The starting design is a 65-residue helical minibinder that rests its first and third helices against phosphoribosylglycinamide formyltransferase-1. All structures and binding effects described here come from computation, not from measurement.

Target sequence: MTNEQRAEALIQKYGFDFKKISKEEIRLLIKTEITHFQEGSSEYLRLLCGYLYCIGDISDVSLIERAKYDLNMDVGCMIDQEWIDSLKNGGIEDEYVRTRDEIIKSFIFYYKDFKAEDYEMYL

Starting design: MDPLRDLIEIIDEAESPDELEERIAAYLERVAESGPTPDELEEVARLVVLARGAFPGKLERDARR

Predicted structure:
């Protein structure tokens, strides 16, 4: 499965009911990717970090930072620093950080129509 | 020295291609002053190329926010 297909499958499994998402599963999936990143796009790892952001446990800041900064340039650019800053500040609006509700809304908007087939390259 | 982290931060902060190049140039001056090994210079050079390649996509995503 491509990273986009893995992301789509996870969205179909959990949707956006963040209270029902197993944060222990998401943490394990992130740690697995950090240890053995599947070559390709960053969409799967980005989704996983975004799920942890939306669950909102501040203890996950360090894991999201590891994912963002320890792998490669694409992952680093795709995982939003705003998510890390928002978790650290408790979801409060700042000059460069939107409120938690705005960030969650943007996350849902990005992923609600996410389709792996839209990322196919025409050869 | 952690050039991957440093350059990711530069990409996150830059708001235009001109600002990106200004920040990269300043960063490279700091690297040069630090007394880097040849291997460190090669890694920084490689990452700068990757940072420039990643930046247009970052700008596009920022415009959609």
């Amino acid at each position: 499965m491509t990273n986009e297909q893995r992301a789509e499958a996870l969205i179909q499994k959990y949707g956006f009911d963040f209270k029902k998402i197993s944060k222990e599963e998401i943490r394990l999936l992130i740690k697995t990717e950090i240890t053995h990143f599947q070559e390709g796009s960053s969409e799967y790892l980005r989704l996983l970090c975004g799920y942890l952001y939306c669950i909102g446990d501040i203890s996950d800041v360090s894991l999201i930072e590891r994912a963002k900064y320890d792998l490669n340039m694409d992952v680093g650019c795709m995982i939003d620093q705003e998510w890390i800053d928002s978790l650290k500040n408790g979801g409060i609006e700042d000059e460069y950080v939107r409120t938690r509700d705005e960030i969650i809304k943007s996350f849902i908007f990005y992923y609600k129509d996410f389709k792996a087939e839209d990322y196919e390259m025409y050869l | 020295m952690d050039p991957l982290r440093d350059l990711i931060e530069i990409i996150d902060e830059a708001e235009s291609p001109d600002e990106l190049e200004e920040r990269i140039a300043a960063y490279l001056e700091r690297v040069a002053e630090s007394g880097p090994t040849p291997d460190e210079l090669e890694e920084v050079a490689r990452l700068v190329v990757l940072a420039r390649g990643a930046f247009p996509g970052k700008l596009e995503r920022d415009a959609r926010r």

The binder's Leu4, Ile11, Leu47, Leu50 and Ala51 gather around target Met73, while its Ile11 and Ala54 meet target Cys77. Along helix 1, binder Arg5, Ile8 and Glu9 lie against target Tyr69, and binder Asp12 forms a salt bridge with target Lys68. Near the C-terminus, binder Arg61 hydrogen-bonds to the backbone of target Cys77, and binder Arg65 pairs with target Glu82. Each trial mutates the parent sequence, meaning the best binder so far, and is judged against it.

The first trial models Arg65Leu, which appears to leave binding about the same. The terminal arginine pairs with target Glu82 but also sits near the like-charged target Arg98. Leucine gives up both interactions and lies against target Ser106 and Tyr110, plausibly an even trade. The parent sequence keeps Arg65.

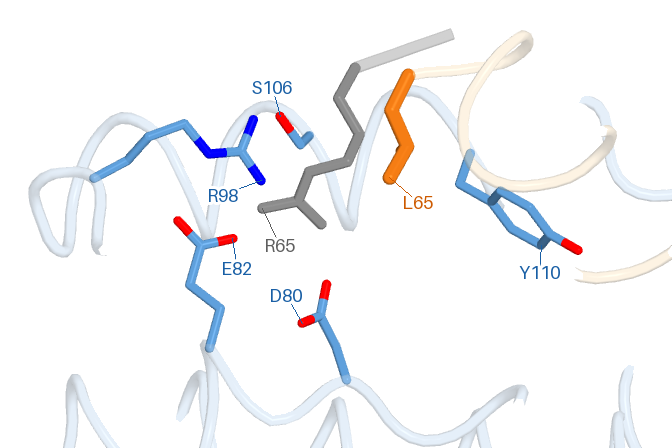
Arg65Leu, with the old side chain in gray, the new one in orange, and target Asp80, Glu82, Arg98, Ser106 and Tyr110 in blue. Each close-up shows one of several predicted models, with close polar atoms joined by dashes; the discussion ignores those that don't recur across predictions.

The Glu13Ala variant's predicted affinity for the target increases. Neither side chain makes a lasting target contact from this helix 1 position, so contacts do not explain the gain, though alanine may help by favoring the helix. The mutation is carried forward.

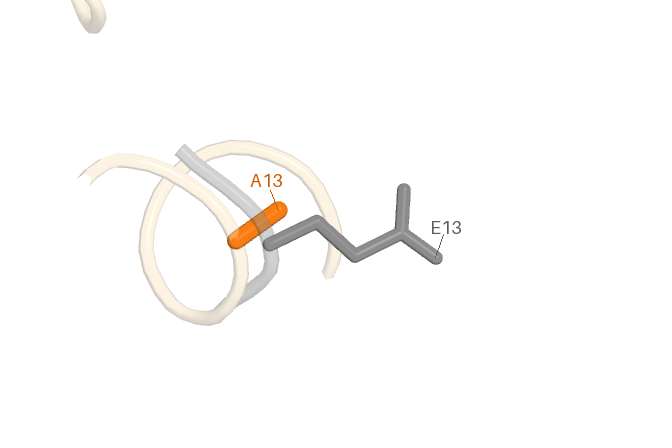
Glu13Ala, with no target residue near enough to be drawn.

With Leu47Val, predicted binding weakens. Leucine reaches from helix 3 to target Met73, which the shorter valine only grazes. Binder Ile8 picks up a contact with that methionine, but apparently cannot make up for the looser packing. Leu47 stays.

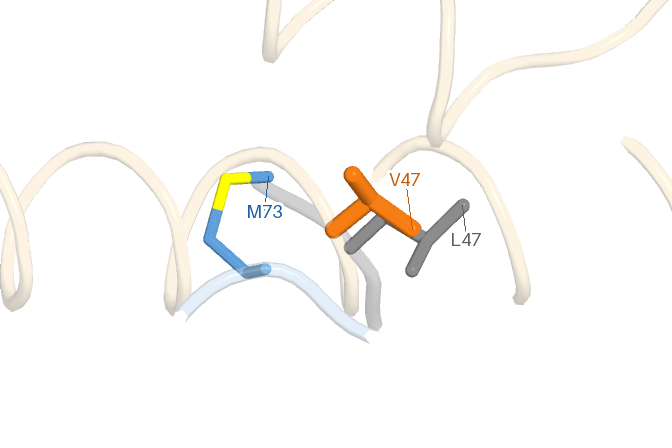
Leu47Val beside target Met73.

Introduced into this binder, Gly57Arg is a predicted improvement for binding. Glycine offers the target no stable contact, whereas arginine extends from helix 3 to form a salt bridge with target Asp74. The charge pairing probably accounts for the gain, and replacing a flexible glycine may also steady the helix. Arg57 joins the parent sequence.

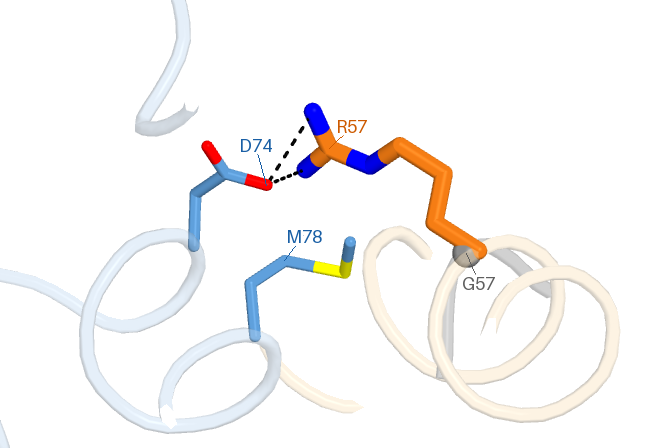
Gly57Arg with target Asp74 and Met78.

What is modeled next is Ile11Ser/Arg57Glu, and it appears to impair binding severely. Isoleucine covers target Met73 and Cys77, while the small, polar serine hardly reaches the cysteine. Glutamate at binder position 57 replaces the salt bridge with a negative charge near target Glu43 and Asp74. Both changes look harmful, but their shares cannot be separated, and neither is kept.

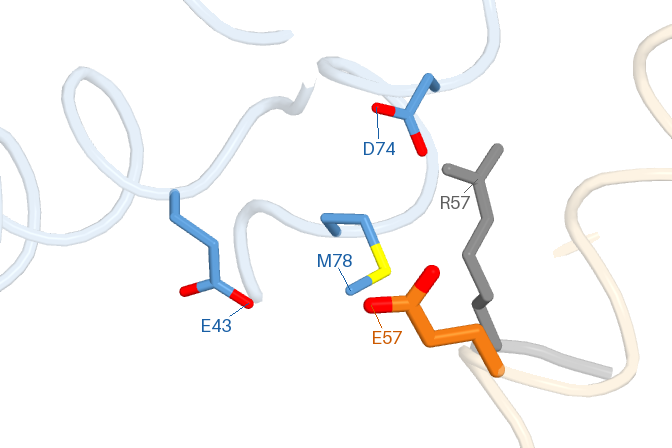
Arg57Glu with target Glu43, Asp74 and Met78.

The Asp62Glu variant's computed affinity decreases. Neither acid holds a contact with the target from this helix 3 position, but binder Arg65 loses a salt bridge that it makes with target Asp80 in the parent's model. The cost may therefore be indirect, through a shift of the C-terminus. Asp62 is retained.

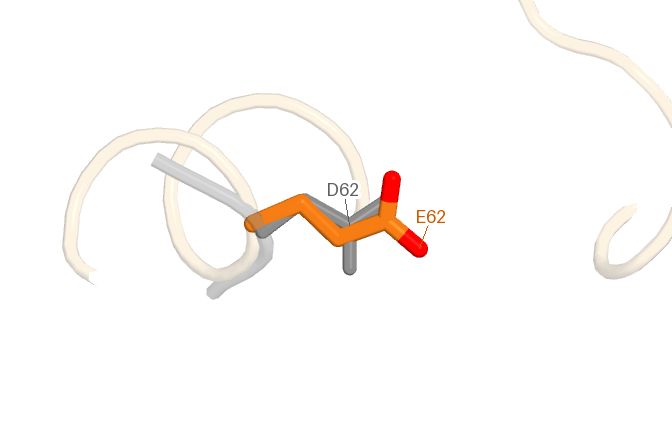
Asp62Glu, with no target residue within drawing range.

With Ile11Val/Glu22Ala, modeled binding improves. Valine stays against target Cys77 but gives up isoleucine's contact with target Met73, and binder position 22, on helix 2, engages the target neither before nor after. The contacts offer no clear reason for the gain, and neither mutation can be credited alone. Both enter the parent sequence.

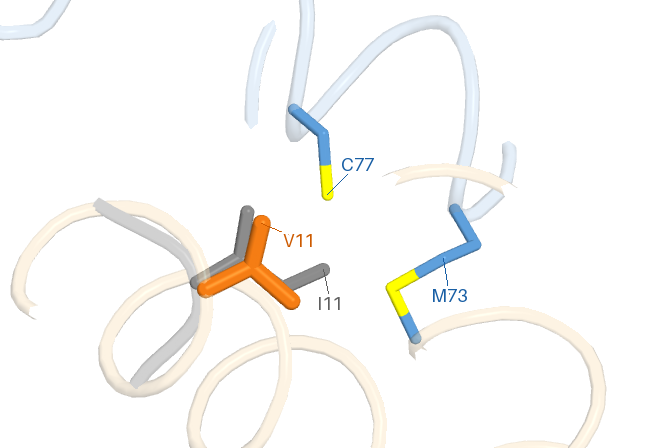
Ile11Val with target Met73 and Cys77.

Placed in helix 1, Leu4Tyr is a large setback for predicted binding. Leucine fits against target Asn72 and Met73. Tyrosine keeps these contacts, hydrogen-bonds to the backbone of both residues and also reaches target Tyr69. The added contacts do not account for the loss, although a bulky, rigid ring might disturb how the helix seats. Leu4 remains.

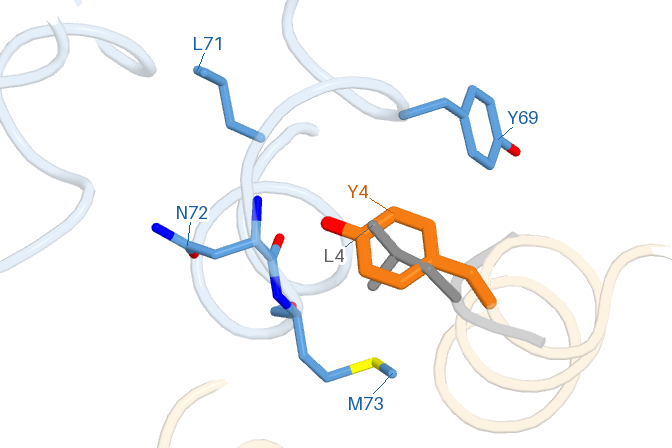
Leu4Tyr among target Tyr69, Leu71, Asn72 and Met73.

The mutation modeled in this case is Leu4Trp, and it appears to weaken binding greatly. Tryptophan hydrogen-bonds to the backbone of target Tyr69 and lies on target Leu71 and Asn72, but loses leucine's contact with target Met73. Elsewhere, binder Arg57 gains a salt bridge with target Glu43. Taken with the tyrosine result, this suggests that large aromatics fit position 4 poorly, whatever bonds they add. The parent sequence is unchanged.

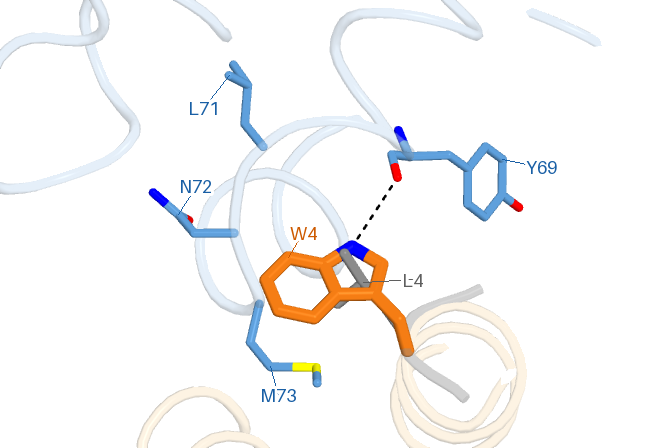
Leu4Trp among target Tyr69, Leu71, Asn72 and Met73.

The Ala45Tyr/Val48Ile variant's predicted affinity is maintained. Both positions lie on helix 3, yet neither has a persistent target contact with the old side chain or the new, which is consistent with the lack of effect. The pair is not carried forward.

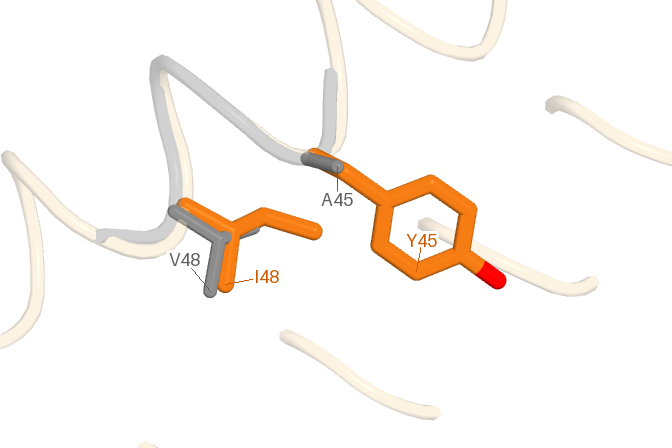
Ala45Tyr/Val48Ile, with no target residue close enough to show.

With Arg64Phe, computed binding holds steady. Arginine already leans on target Tyr110, and phenylalanine keeps that contact while adding target Phe109. This aromatic patch seems to accept either a long aliphatic stem or a ring, with no clear reward for the extra packing. Arg64 stays.

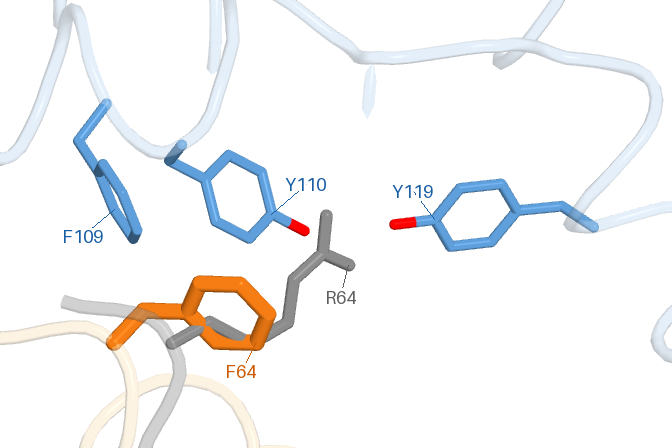
Arg64Phe with target Phe109, Tyr110 and Tyr119.

Introduced into the parent sequence, Asp12Phe is a major predicted setback for binding. The salt bridge with target Lys68 gives way to packing against target Gln81, and binder Arg61 loses its hydrogen bond to the backbone of target Cys77. A nonpolar contact seems a poor substitute for these polar links, and the mutation is dropped.

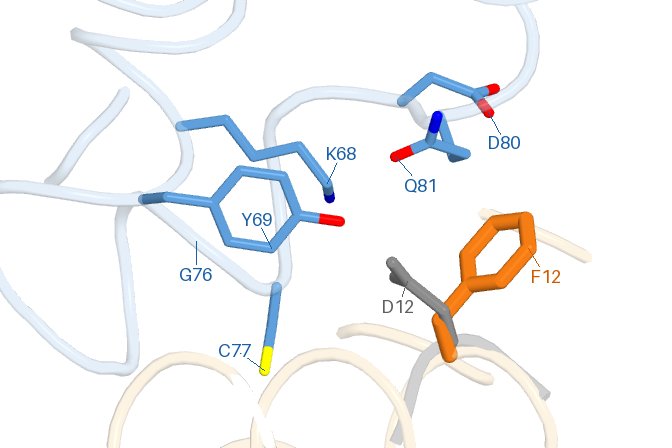
Asp12Phe with nearby target residues, including Lys68, Cys77 and Gln81.

What is modeled here is Arg5Lys, and it appears to leave binding essentially unaffected. Both side chains rest on target Tyr69, probably because each offers a long hydrocarbon stem and a positive tip that suit an aromatic ring. The parent sequence keeps Arg5.

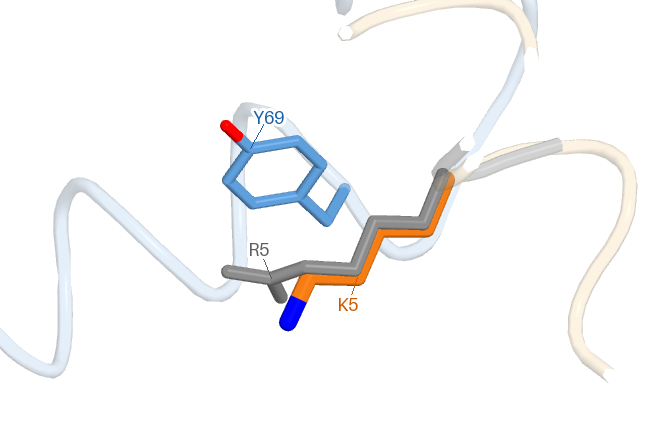
Arg5Lys beside target Tyr69.

The Val11Trp/Lys58Met variant's expected affinity falls sharply. Tryptophan contacts target Cys77 as valine does, while methionine loses the lysine's glancing contact with target Cys77 and Met78. Crowding by the much larger ring is a plausible cause, but the change at binder position 58 may contribute too. Neither mutation is adopted.

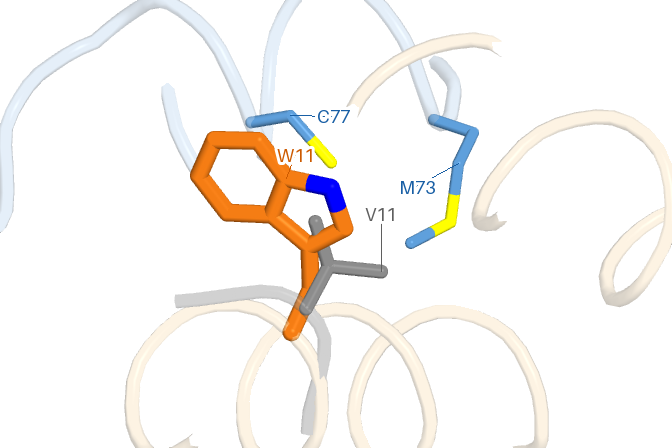
Val11Trp with target Met73 and Cys77.

With Leu47Trp/Ala51Tyr, predicted binding weakens drastically. Both original residues sit against target Met73. Tryptophan keeps that contact and adds target Asn72, but tyrosine only brushes the methionine, and binder Leu50 loses hold of it. Binder Leu4 and Arg57 gain contacts with target Leu71 and Met78, respectively, which suggests that the combined bulk shifts a closely fitted interface. The pair is set aside.

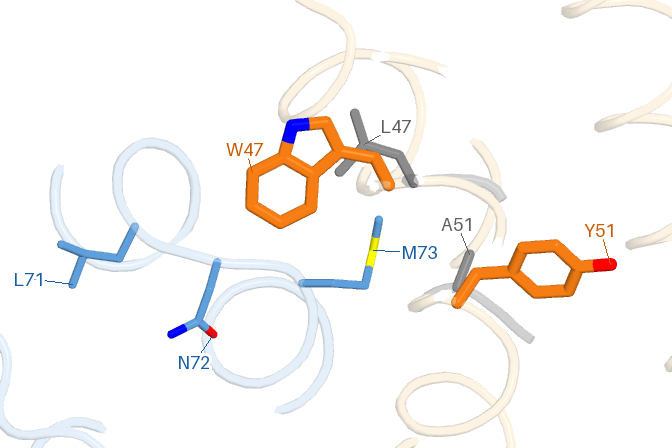
Leu47Trp/Ala51Tyr with target Leu71, Asn72 and Met73.

In this binder, Asp12Tyr is a setback for modeled binding. Like phenylalanine, tyrosine trades the salt bridge with target Lys68 for contact with target Gln81, though the penalty is smaller. Both results point to the value of the charge pair, and Asp12 is retained.

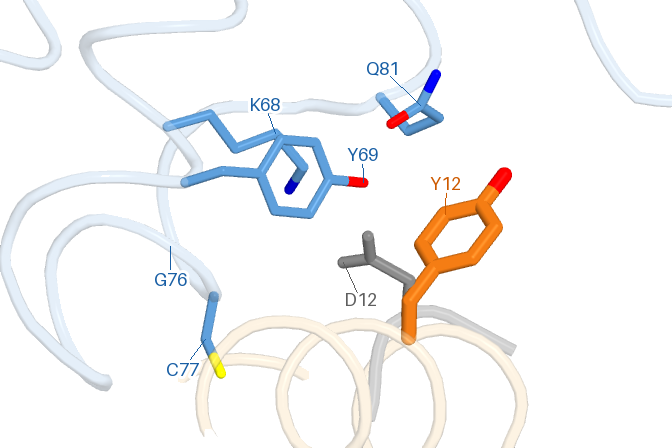
Asp12Tyr with nearby target residues, including Lys68, Tyr69 and Gln81.

This trial models Ile8Thr/Arg65Tyr, which appears to impair binding heavily. In the parent sequence, Ile8 lies against target Tyr69 and Gly76, while Arg65 pairs with target Glu82 and touches target Arg98. The variant cannot be placed reliably on the target, so its contacts are unknown. Since position 65 tolerates leucine, the smaller, more polar threonine at position 8 is the likelier cause, but no variant isolates it. Neither mutation is kept.

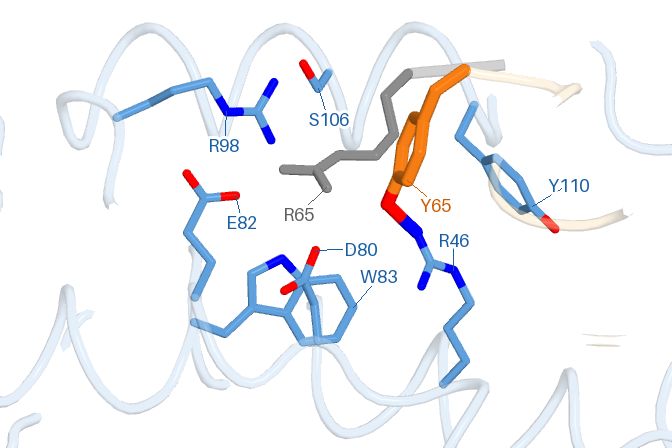
Arg65Tyr with target residues including Glu82, Arg98, Ser106 and Tyr110.

The best design overall carries Ile11Val/Glu13Ala/Glu22Ala/Gly57Arg. It is predicted to bind far better than the starting design, and its interface is modeled with confidence.

Final design: MDPLRDLIEIVDAAESPDELEARIAAYLERVAESGPTPDELEEVARLVVLARGAFPRKLERDARR

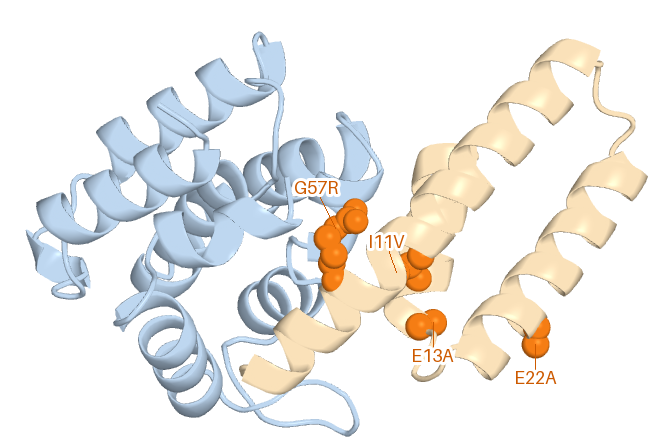
The final complex, with the target in pale blue, the binder in pale orange and the side chains that differ from the start as orange spheres.

The predictions favor a close-fitting aliphatic surface around target Met73 and Cys77. Binder Leu4, Leu7, Leu47, Leu50 and Ala51 surround the methionine, Val11 and Ala54 cover the cysteine, and Ile8 extends the surface to target Tyr69 and Gly76. Around this core they favor complementary charges: aspartate at binder position 12 for target Lys68, and arginine at 57 for target Asp74. Binder Arg61, never varied, bonds to the backbone of target Cys77 and Met78 and pairs with target Asp80. Alanine is preferred to glutamate at binder position 13, while lysine at 5, phenylalanine at 64 and leucine at 65 are tolerated without benefit.

The predictions disfavor aromatic rings at binder positions 4 and 12, even where they add contacts, and shortening Leu47 to valine. On the less certain evidence of paired mutations, they also argue against bulky rings at 11, 47 and 51, small polar residues at 8 and 11, and a negative charge at 57.